Substitutions in a nanobody directed at a clostridial NUDIX domain-containing protein

The starting design is a 122-residue nanobody (VHH) modelled against the edge and face of a group of strands in a NUDIX domain-containing protein from Clostridia. All structures and binding effects described here are computed predictions, not experimental observations.

Target sequence: MLFLERRGTLEIRFFPVNSIQSNILQIAVIFTIYNGQMVFVKNNGRNGWEMPGGHREKGEDINITASRELCEETGASKFFIKPLCDYSVTSCDNTGYGRLFYAEVFEKEKINDSEVEELKLFTKVPVNLMFSEVQGALLNKVFTLIDTNGLNYE

Starting design: QVQLQESGGGSVQAGGSLTLSCAASGYTFSKYAMGWFRQAPGKENEGVAAIGRIGGFATYADSVKGRFTISRDNAKDTVYLRMNSLKPEDTAIYYCASGHFTGLNAGSDSYWGQGTQVTVSS

Modelled complex:
Amino acid sequence: MLFLERRGTLEIRFFPVNSIQSNILQIAVIFTIYNGQMVFVKNNGRNGWEMPGGHREKGEDINITASRELCEETGASKFFIKPLCDYSVTSCDNTGYGRLFYAEVFEKEKINDSEVEELKLFTKVPVNLMFSEVQGALLNKVFTLIDTNGLNYE
Amino acid sequence: QVQLQESGGGSVQAGGSLTLSCAASGYTFSKYAMGWFRQAPGKENEGVAAIGRIGGFATYADSVKGRFTISRDNAKDTVYLRMNSLKPEDTAIYYCASGHFTGLNAGSDSYWGQGTQVTVSS
């Protein structure tokens, strides 16, 4: 067990990559850097910012989901993407599973995804996050991993 | 002219160590990800390790995890592969690549080096 964090009525747990079977993983969430800034998107009908991401399609490998959603939501055409960890979110008796990814976008094109209303670059985590309890925990995990690996220690 | 030049290959006994280097020139090295790939005789090319442009996060093949370490020095335009606890099955020609990566899969427009031989004898 990598990390246990309780936020409000939710229990969020972190696991090493591949701890959860691929066919159980429902969503890919991608912490994305472009031009030194974090990428967040605002989807149609929502009033808050989200990291790029989306649901796994039937028969799709979750790592393919991550690359597909990154391209669709940000227009990324050249990038580096890798998984960081698996996670679960439990509310009452219901548990959902996802994989958290890190991506660096080198080149991007115009977004052709009608579900994305706006894409914006941030130097600090946006105040108005969709699903703030889950995204807050995921961002915290990313920042912990960044600090542990020390972006400048190499 | 983009050039990637591997070095540091050679012969070593099982259990030994080698460090490969790949010097890059002819483009902005720090703009792209780097990776190491290998091909043994009669086998397909496989990804070994990949690292993002800023050097903090890396991906490894399961067969080398815990034994190999990829790193990069953007000031010297060089990527490294430190190989410890070498096994005969690590014998291959090792190639560095520069471009974009999904895990250990290089984009079709990646630049490739010429390769350096690593031979591990039992």

Residues are numbered sequentially along each chain, not by an antibody scheme. The binder's CDR3 runs alongside a target strand, with Phe101 and Gly103 forming main-chain hydrogen bonds to target Phe79 and Ile81. CDR1 rests against target Phe80 and Phe106, while CDR2 reaches from target Lys82 and Glu104 toward the loop containing Ile146 and Leu151. The starting design serves as the first lead.

Mutant 1 combines G52A, G56N and T102R. Binder Gly52 grazes target Phe80 and Glu104, Gly56 lies loosely against target Asn149, Leu151 and Tyr153, and binder Thr102 rests on target Ile81. This variant is predicted to bind far worse than the current lead. It yields no reliable bound arrangement. Replacing glycines may strain CDR2, and arginine may suit the nonpolar Ile81 poorly, but the effects cannot be separated.

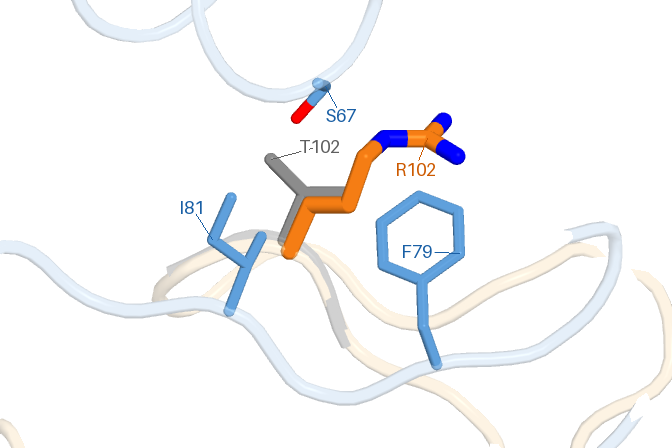
T102R overlaid on the earlier design's pose near target Ser67, Phe79 and Ile81, with the old side chain gray, the new one orange and target residues blue. Only one of the repeated predictions is pictured each time, with dashes for its possible hydrogen bonds; the description keeps to bonds found in a majority of the models.

Mutant 2 carries A33R in CDR1, where the alanine methyl group sits against target Phe80 and Phe106. The prediction is a large regression from the current lead. The complex can no longer be placed with confidence. A long, charged side chain probably cannot fit where a methyl group meets these aromatic rings.

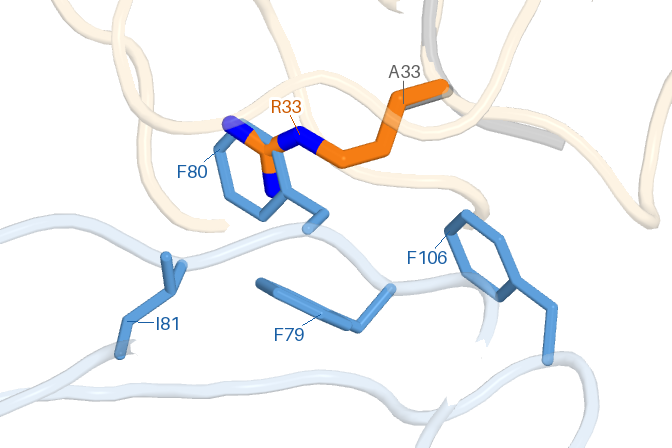
A33R overlaid on the earlier design's pose, with target Phe79, Phe80, Ile81 and Phe106.

Mutant 3 carries I54G, removing a CDR2 side chain that touches target Glu104 and Leu151. The substitution leaves the modelled interaction essentially unchanged, and the lead stands. Gly54 only skims target Glu104 and Tyr153, so the isoleucine contacts seem to contribute little.

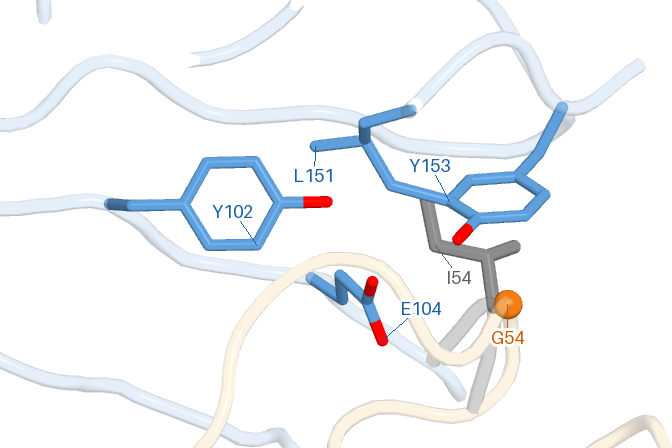
I54G with target Tyr102, Glu104, Leu151 and Tyr153.

Mutant 4 carries F57V. The binder's phenylalanine contacts target Lys82, Leu84, Tyr102, Leu145 and Ile146. With F57V, the binder is predicted to hold the target more tightly, and this mutant becomes the current lead. Val57 keeps Lys82, Tyr102 and Ile146, gives up the leucines and reaches Phe80, while binder Thr59 now meets target Lys82. The smaller hydrophobic group may let CDR2 settle closer to the strands.

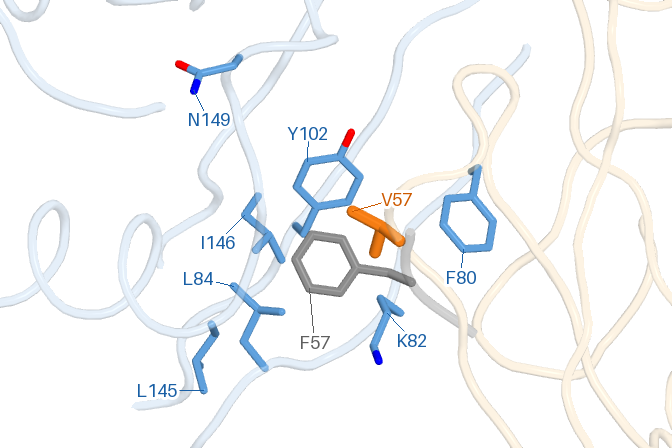
F57V with target Phe80, Lys82, Leu84, Tyr102, Leu145, Ile146 and Asn149.

Mutant 5 carries I51L, at a CDR2 position in only marginal contact with target Phe80. Relative to the current lead, it shows a loss of computed affinity and is not retained. Leu51 touches Phe80 just as lightly, so the contacts do not explain the loss. The β-branched isoleucine may better support the base of the loop.

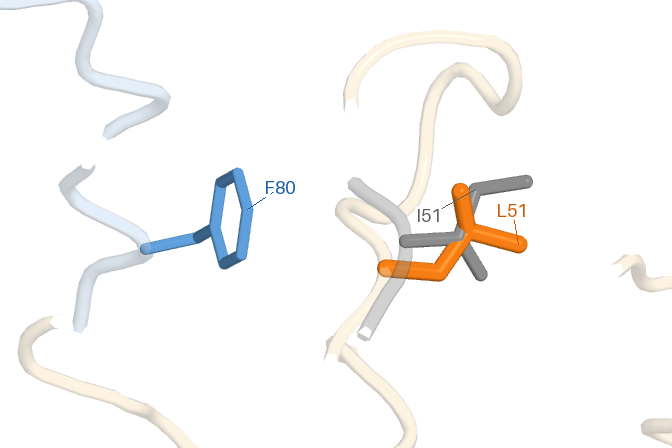
I51L beside target Phe80.

Mutant 6 carries G55F, at a CDR2 glycine with no persistent target contact. The variant is predicted to bind far better and becomes the current lead, now holding F57V and G55F. The new ring lies against target Ile33, Tyr102, Thr148, Asn149 and Leu151. It probably fills a vacant, partly hydrophobic recess between the strands and the loop.

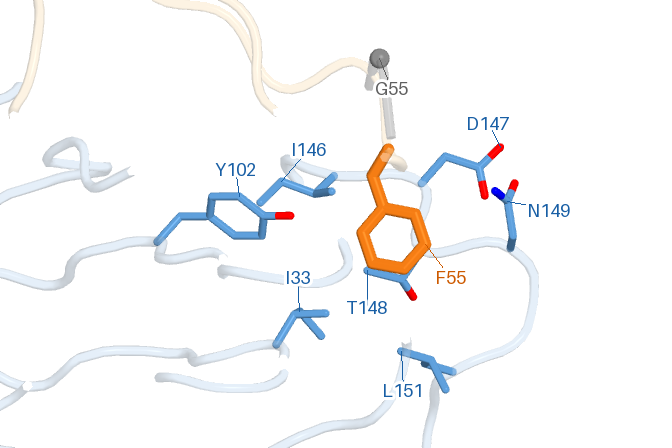
G55F, with the old binder overlaid on the new pose, among target Ile33, Tyr102, Ile146, Asp147, Thr148, Asn149 and Leu151.

Mutant 7 carries G103S in CDR3, where the glycine pairs with target Ile81 through the main chain. The calculation gives no appreciable change from the current lead, which is kept. Ser103 makes the same pairing, consistent with a backbone interaction that tolerates a small side chain.

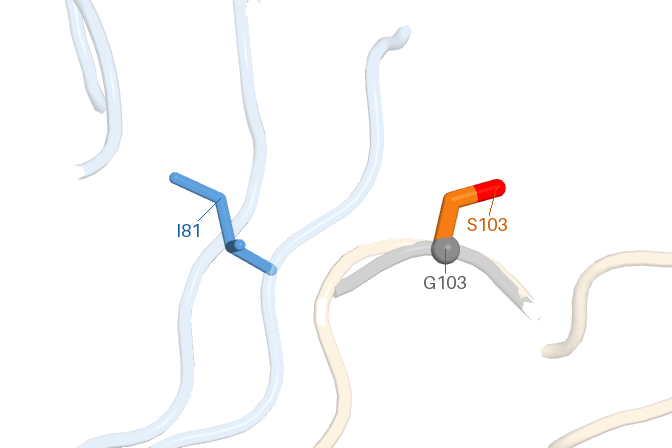
G103S beside target Ile81.

Mutant 8 carries G99T, at a CDR3 glycine that just reaches target Phe106. The substitution has little effect on the predicted interaction and is not adopted here. Thr99 brushes target Lys78 and Phe106. Binder Tyr32 gains contact with target Glu107, while binder Phe55 loses target Asn149; these shifts may be minor or may offset each other.

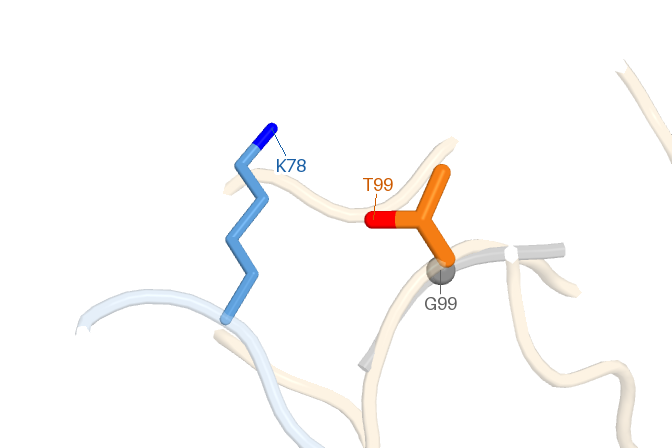
G99T beside target Lys78.

Mutant 9 carries F55T, replacing the ring that lies among target Ile33, Tyr102 and the loop around Leu151. With F55T, the binder is expected to bind much less tightly, so Phe55 stays. Thr55 hydrogen-bonds to Tyr102 but loses the ring's packing, and a salt bridge between binder Lys31 and target Glu107 also disappears. A small polar group apparently cannot replace the buried aromatic surface.

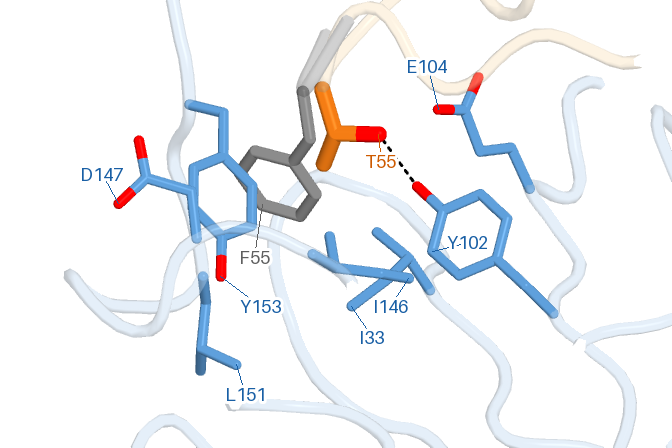
F55T with target Ile33, Tyr102, Glu104, Ile146, Asp147, Leu151 and Tyr153.

Mutant 10 combines R53K, F55L and D109E. Binder Arg53 makes a backbone hydrogen bond to target Glu104 and leans on Phe106, Phe55 occupies its recess, and Asp109 forms a salt bridge with target Lys78. Compared with the current lead, this binder shows a large loss of predicted affinity and is dropped. Lys53 and Glu109 preserve their predecessors' contacts. Leu55 retains Tyr102 and Thr148 but not Ile33, Asn149 or Leu151, and both it and binder Ile54 gain backbone hydrogen bonds to Glu104. Poorer filling of the recess would agree with mutant 9, although F55L is not tested alone.

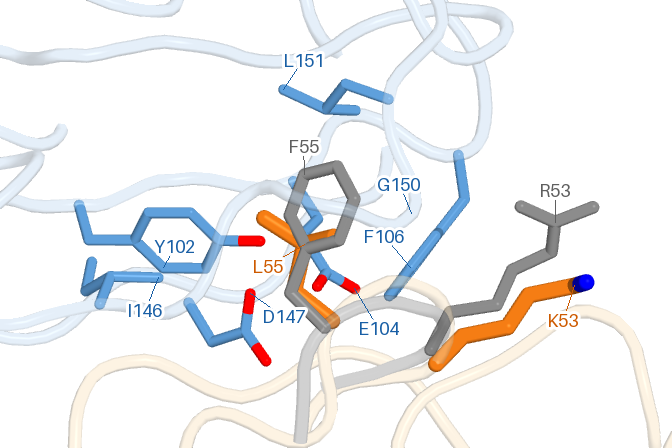
F55L and R53K with target Tyr102, Glu104, Phe106, Ile146, Asp147, Gly150 and Leu151.

Mutant 11 carries Y32D in CDR1, where the tyrosine lies on target Phe106 and hydrogen-bonds to Glu107. This variant is predicted to bind worse, and the lead is unchanged. Asp32 scarcely reaches Phe106, and both the hydrogen bond and the binder's Lys31 salt bridge to Glu107 are lost. The likely causes are the missing ring and a negative charge placed near the glutamate.

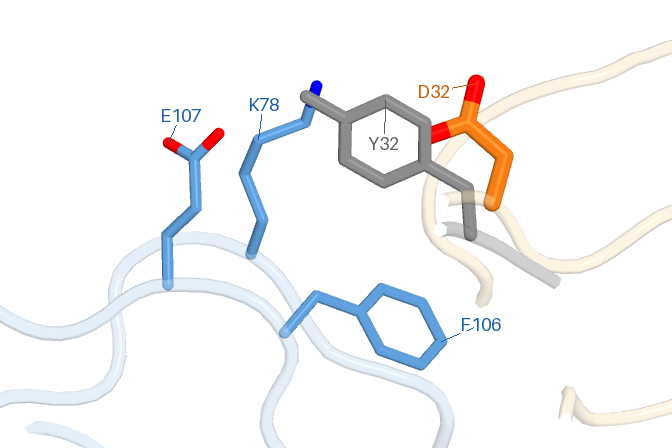
Y32D with target Lys78, Phe106 and Glu107.

Mutant 12 carries H100E. The CDR3 histidine contacts target Lys78, Phe79 and Phe106. The computed result is about level with the current lead, which is retained. Glu100 keeps Lys78 and Phe79 but leaves Phe106. That contact may be dispensable, or an acid near the lysine may compensate, though no salt bridge is seen.

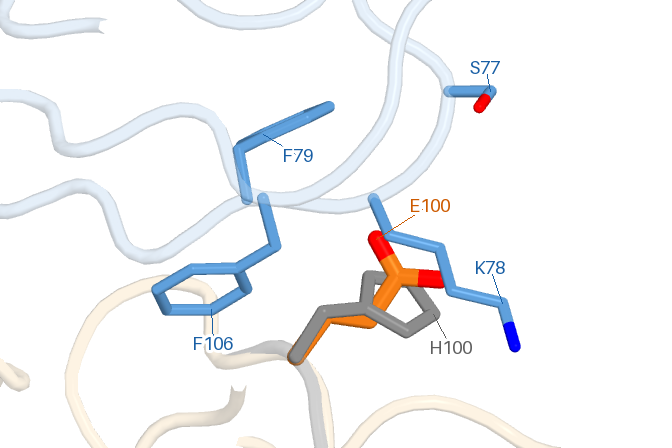
H100E with target Ser77, Lys78, Phe79 and Phe106.

Mutant 13 combines Y32I, T59D and D109Y. Binder Tyr32 engages target Phe106 and Glu107, Thr59 touches target Lys82, and Asp109 pairs with target Lys78. Together the substitutions greatly weaken the predicted interaction, and none is kept. No dependable docking geometry emerges. Removing both the tyrosine hydrogen bond and the salt bridge could account for this, but no single substitution can be blamed.

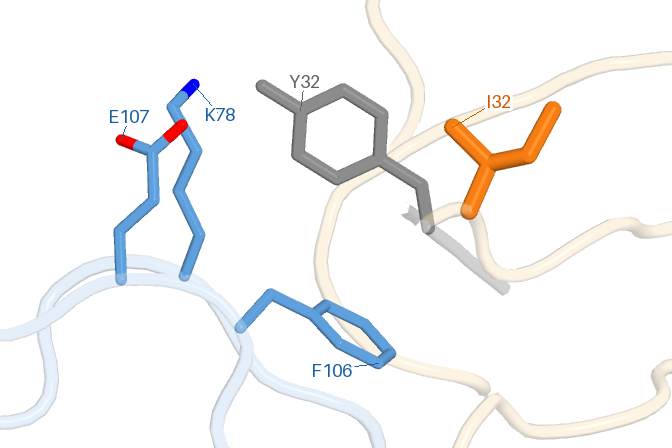
Y32I overlaid on the earlier design's pose, with target Lys78, Phe106 and Glu107.

Mutant 14 combines R53S, A58G and G99T. Binder Arg53 contacts target Glu104 and Phe106, Ala58 makes a backbone hydrogen bond to target Lys82, and Gly99 grazes Phe106. With these substitutions, the binder is predicted to bind more tightly, and all three enter the current lead. Ser53 leaves Phe106 but keeps the backbone bond to Glu104 and adds a further hydrogen bond to it. Gly58 retains the bond to Lys82, and Thr99 lightly touches Lys78 and Phe106. Binder Tyr32 gains packing against target Glu107, while the Lys31 salt bridge is lost. G99T alone was neutral earlier, which suggests a role for the CDR2 changes.

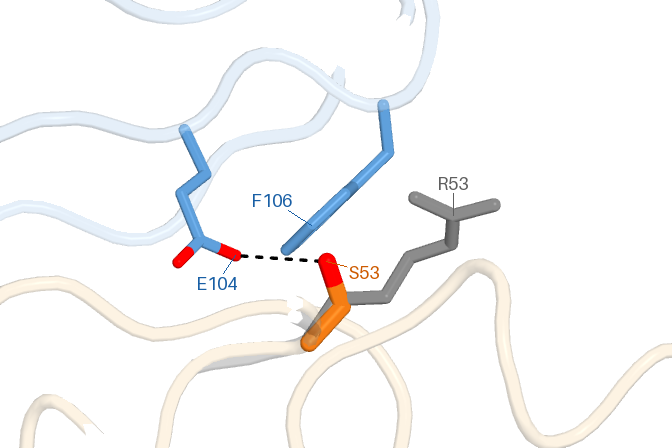
R53S with target Glu104 and Phe106.

Mutant 15 carries G58A, restoring alanine where the binder backbone bonds to target Lys82. Against the current lead it shows essentially no change in modelled affinity, so Gly58 remains. The hydrogen bond persists with either residue. By elimination, Ser53 is the likeliest source of the preceding gain, perhaps because its short hydroxyl side chain is well placed for Glu104.

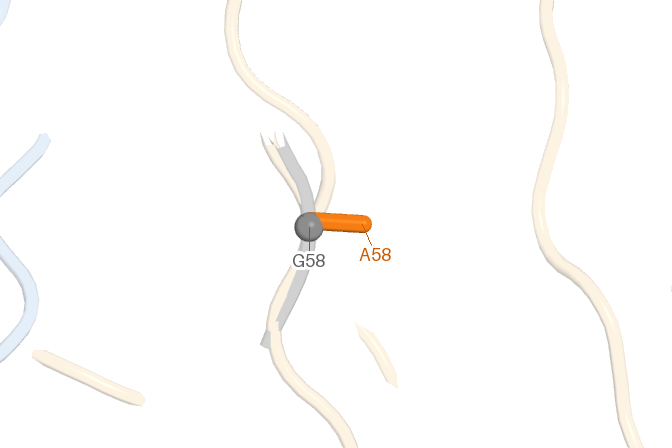
G58A, with no target residue near enough to be drawn.

Mutant 16 combines A50F, I51L and S53R. Binder Ala50 and Ile51 sit at the fringe of target Phe80, and Ser53 hydrogen-bonds to target Glu104. The variant is predicted to bind far worse and is not retained. Its position on the target cannot be established with confidence. I51L was unfavorable alone, S53R undoes a probable gain, and a ring at position 50 may crowd Phe80, but their shares are unknown.

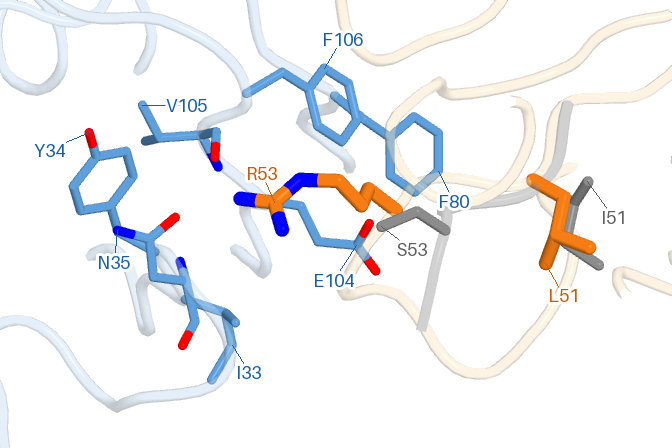
S53R and I51L overlaid on the earlier design's pose, with target Ile33, Tyr34, Asn35, Phe80, Glu104, Val105 and Phe106.

The best design overall is mutant 14, which differs from the start by R53S, G55F, F57V, A58G and G99T. Its interface is modelled with confidence, and it is predicted to bind far better than the starting design.

Final design: QVQLQESGGGSVQAGGSLTLSCAASGYTFSKYAMGWFRQAPGKENEGVAAIGSIFGVGTYADSVKGRFTISRDNAKDTVYLRMNSLKPEDTAIYYCASTHFTGLNAGSDSYWGQGTQVTVSS

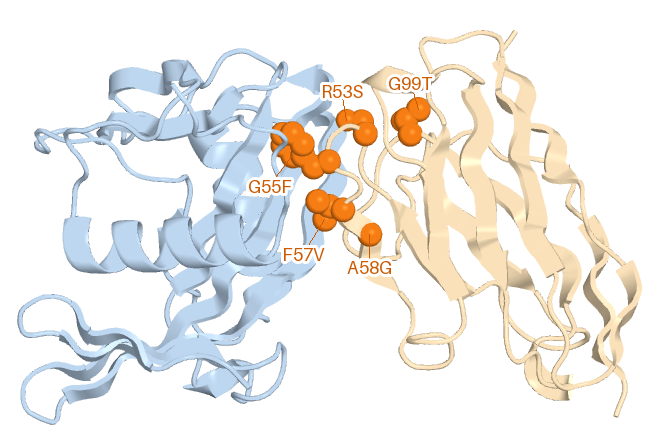
The whole final complex, with the target pale blue, the binder pale orange and the side chains that differ from the start shown as orange spheres.

For this target, the predictions favor a binder whose CDR3 backbone, at positions 101 and 103, pairs with target Phe79 and Ile81 while CDR2 fills the recess beside target Ile33, Tyr102 and Leu151. The clearest preference is for a large aromatic side chain at binder position 55, supported by a compact hydrophobic residue at 57, isoleucine at 51 and probably serine at 53 facing target Glu104. In CDR1, they favor a small residue at 33 against target Phe80 and Phe106, and tyrosine at 32 to reach Phe106 and Glu107. The acid at binder position 109 stays paired with target Lys78 in the final design, although its value is never tested alone.

Binder positions 54, 58, 99, 100 and 103 tolerate the individual substitutions tried. The predictions argue against a bulky charged residue at 33, an acid at 32, leucine at 51 and a small side chain, or none, at 55.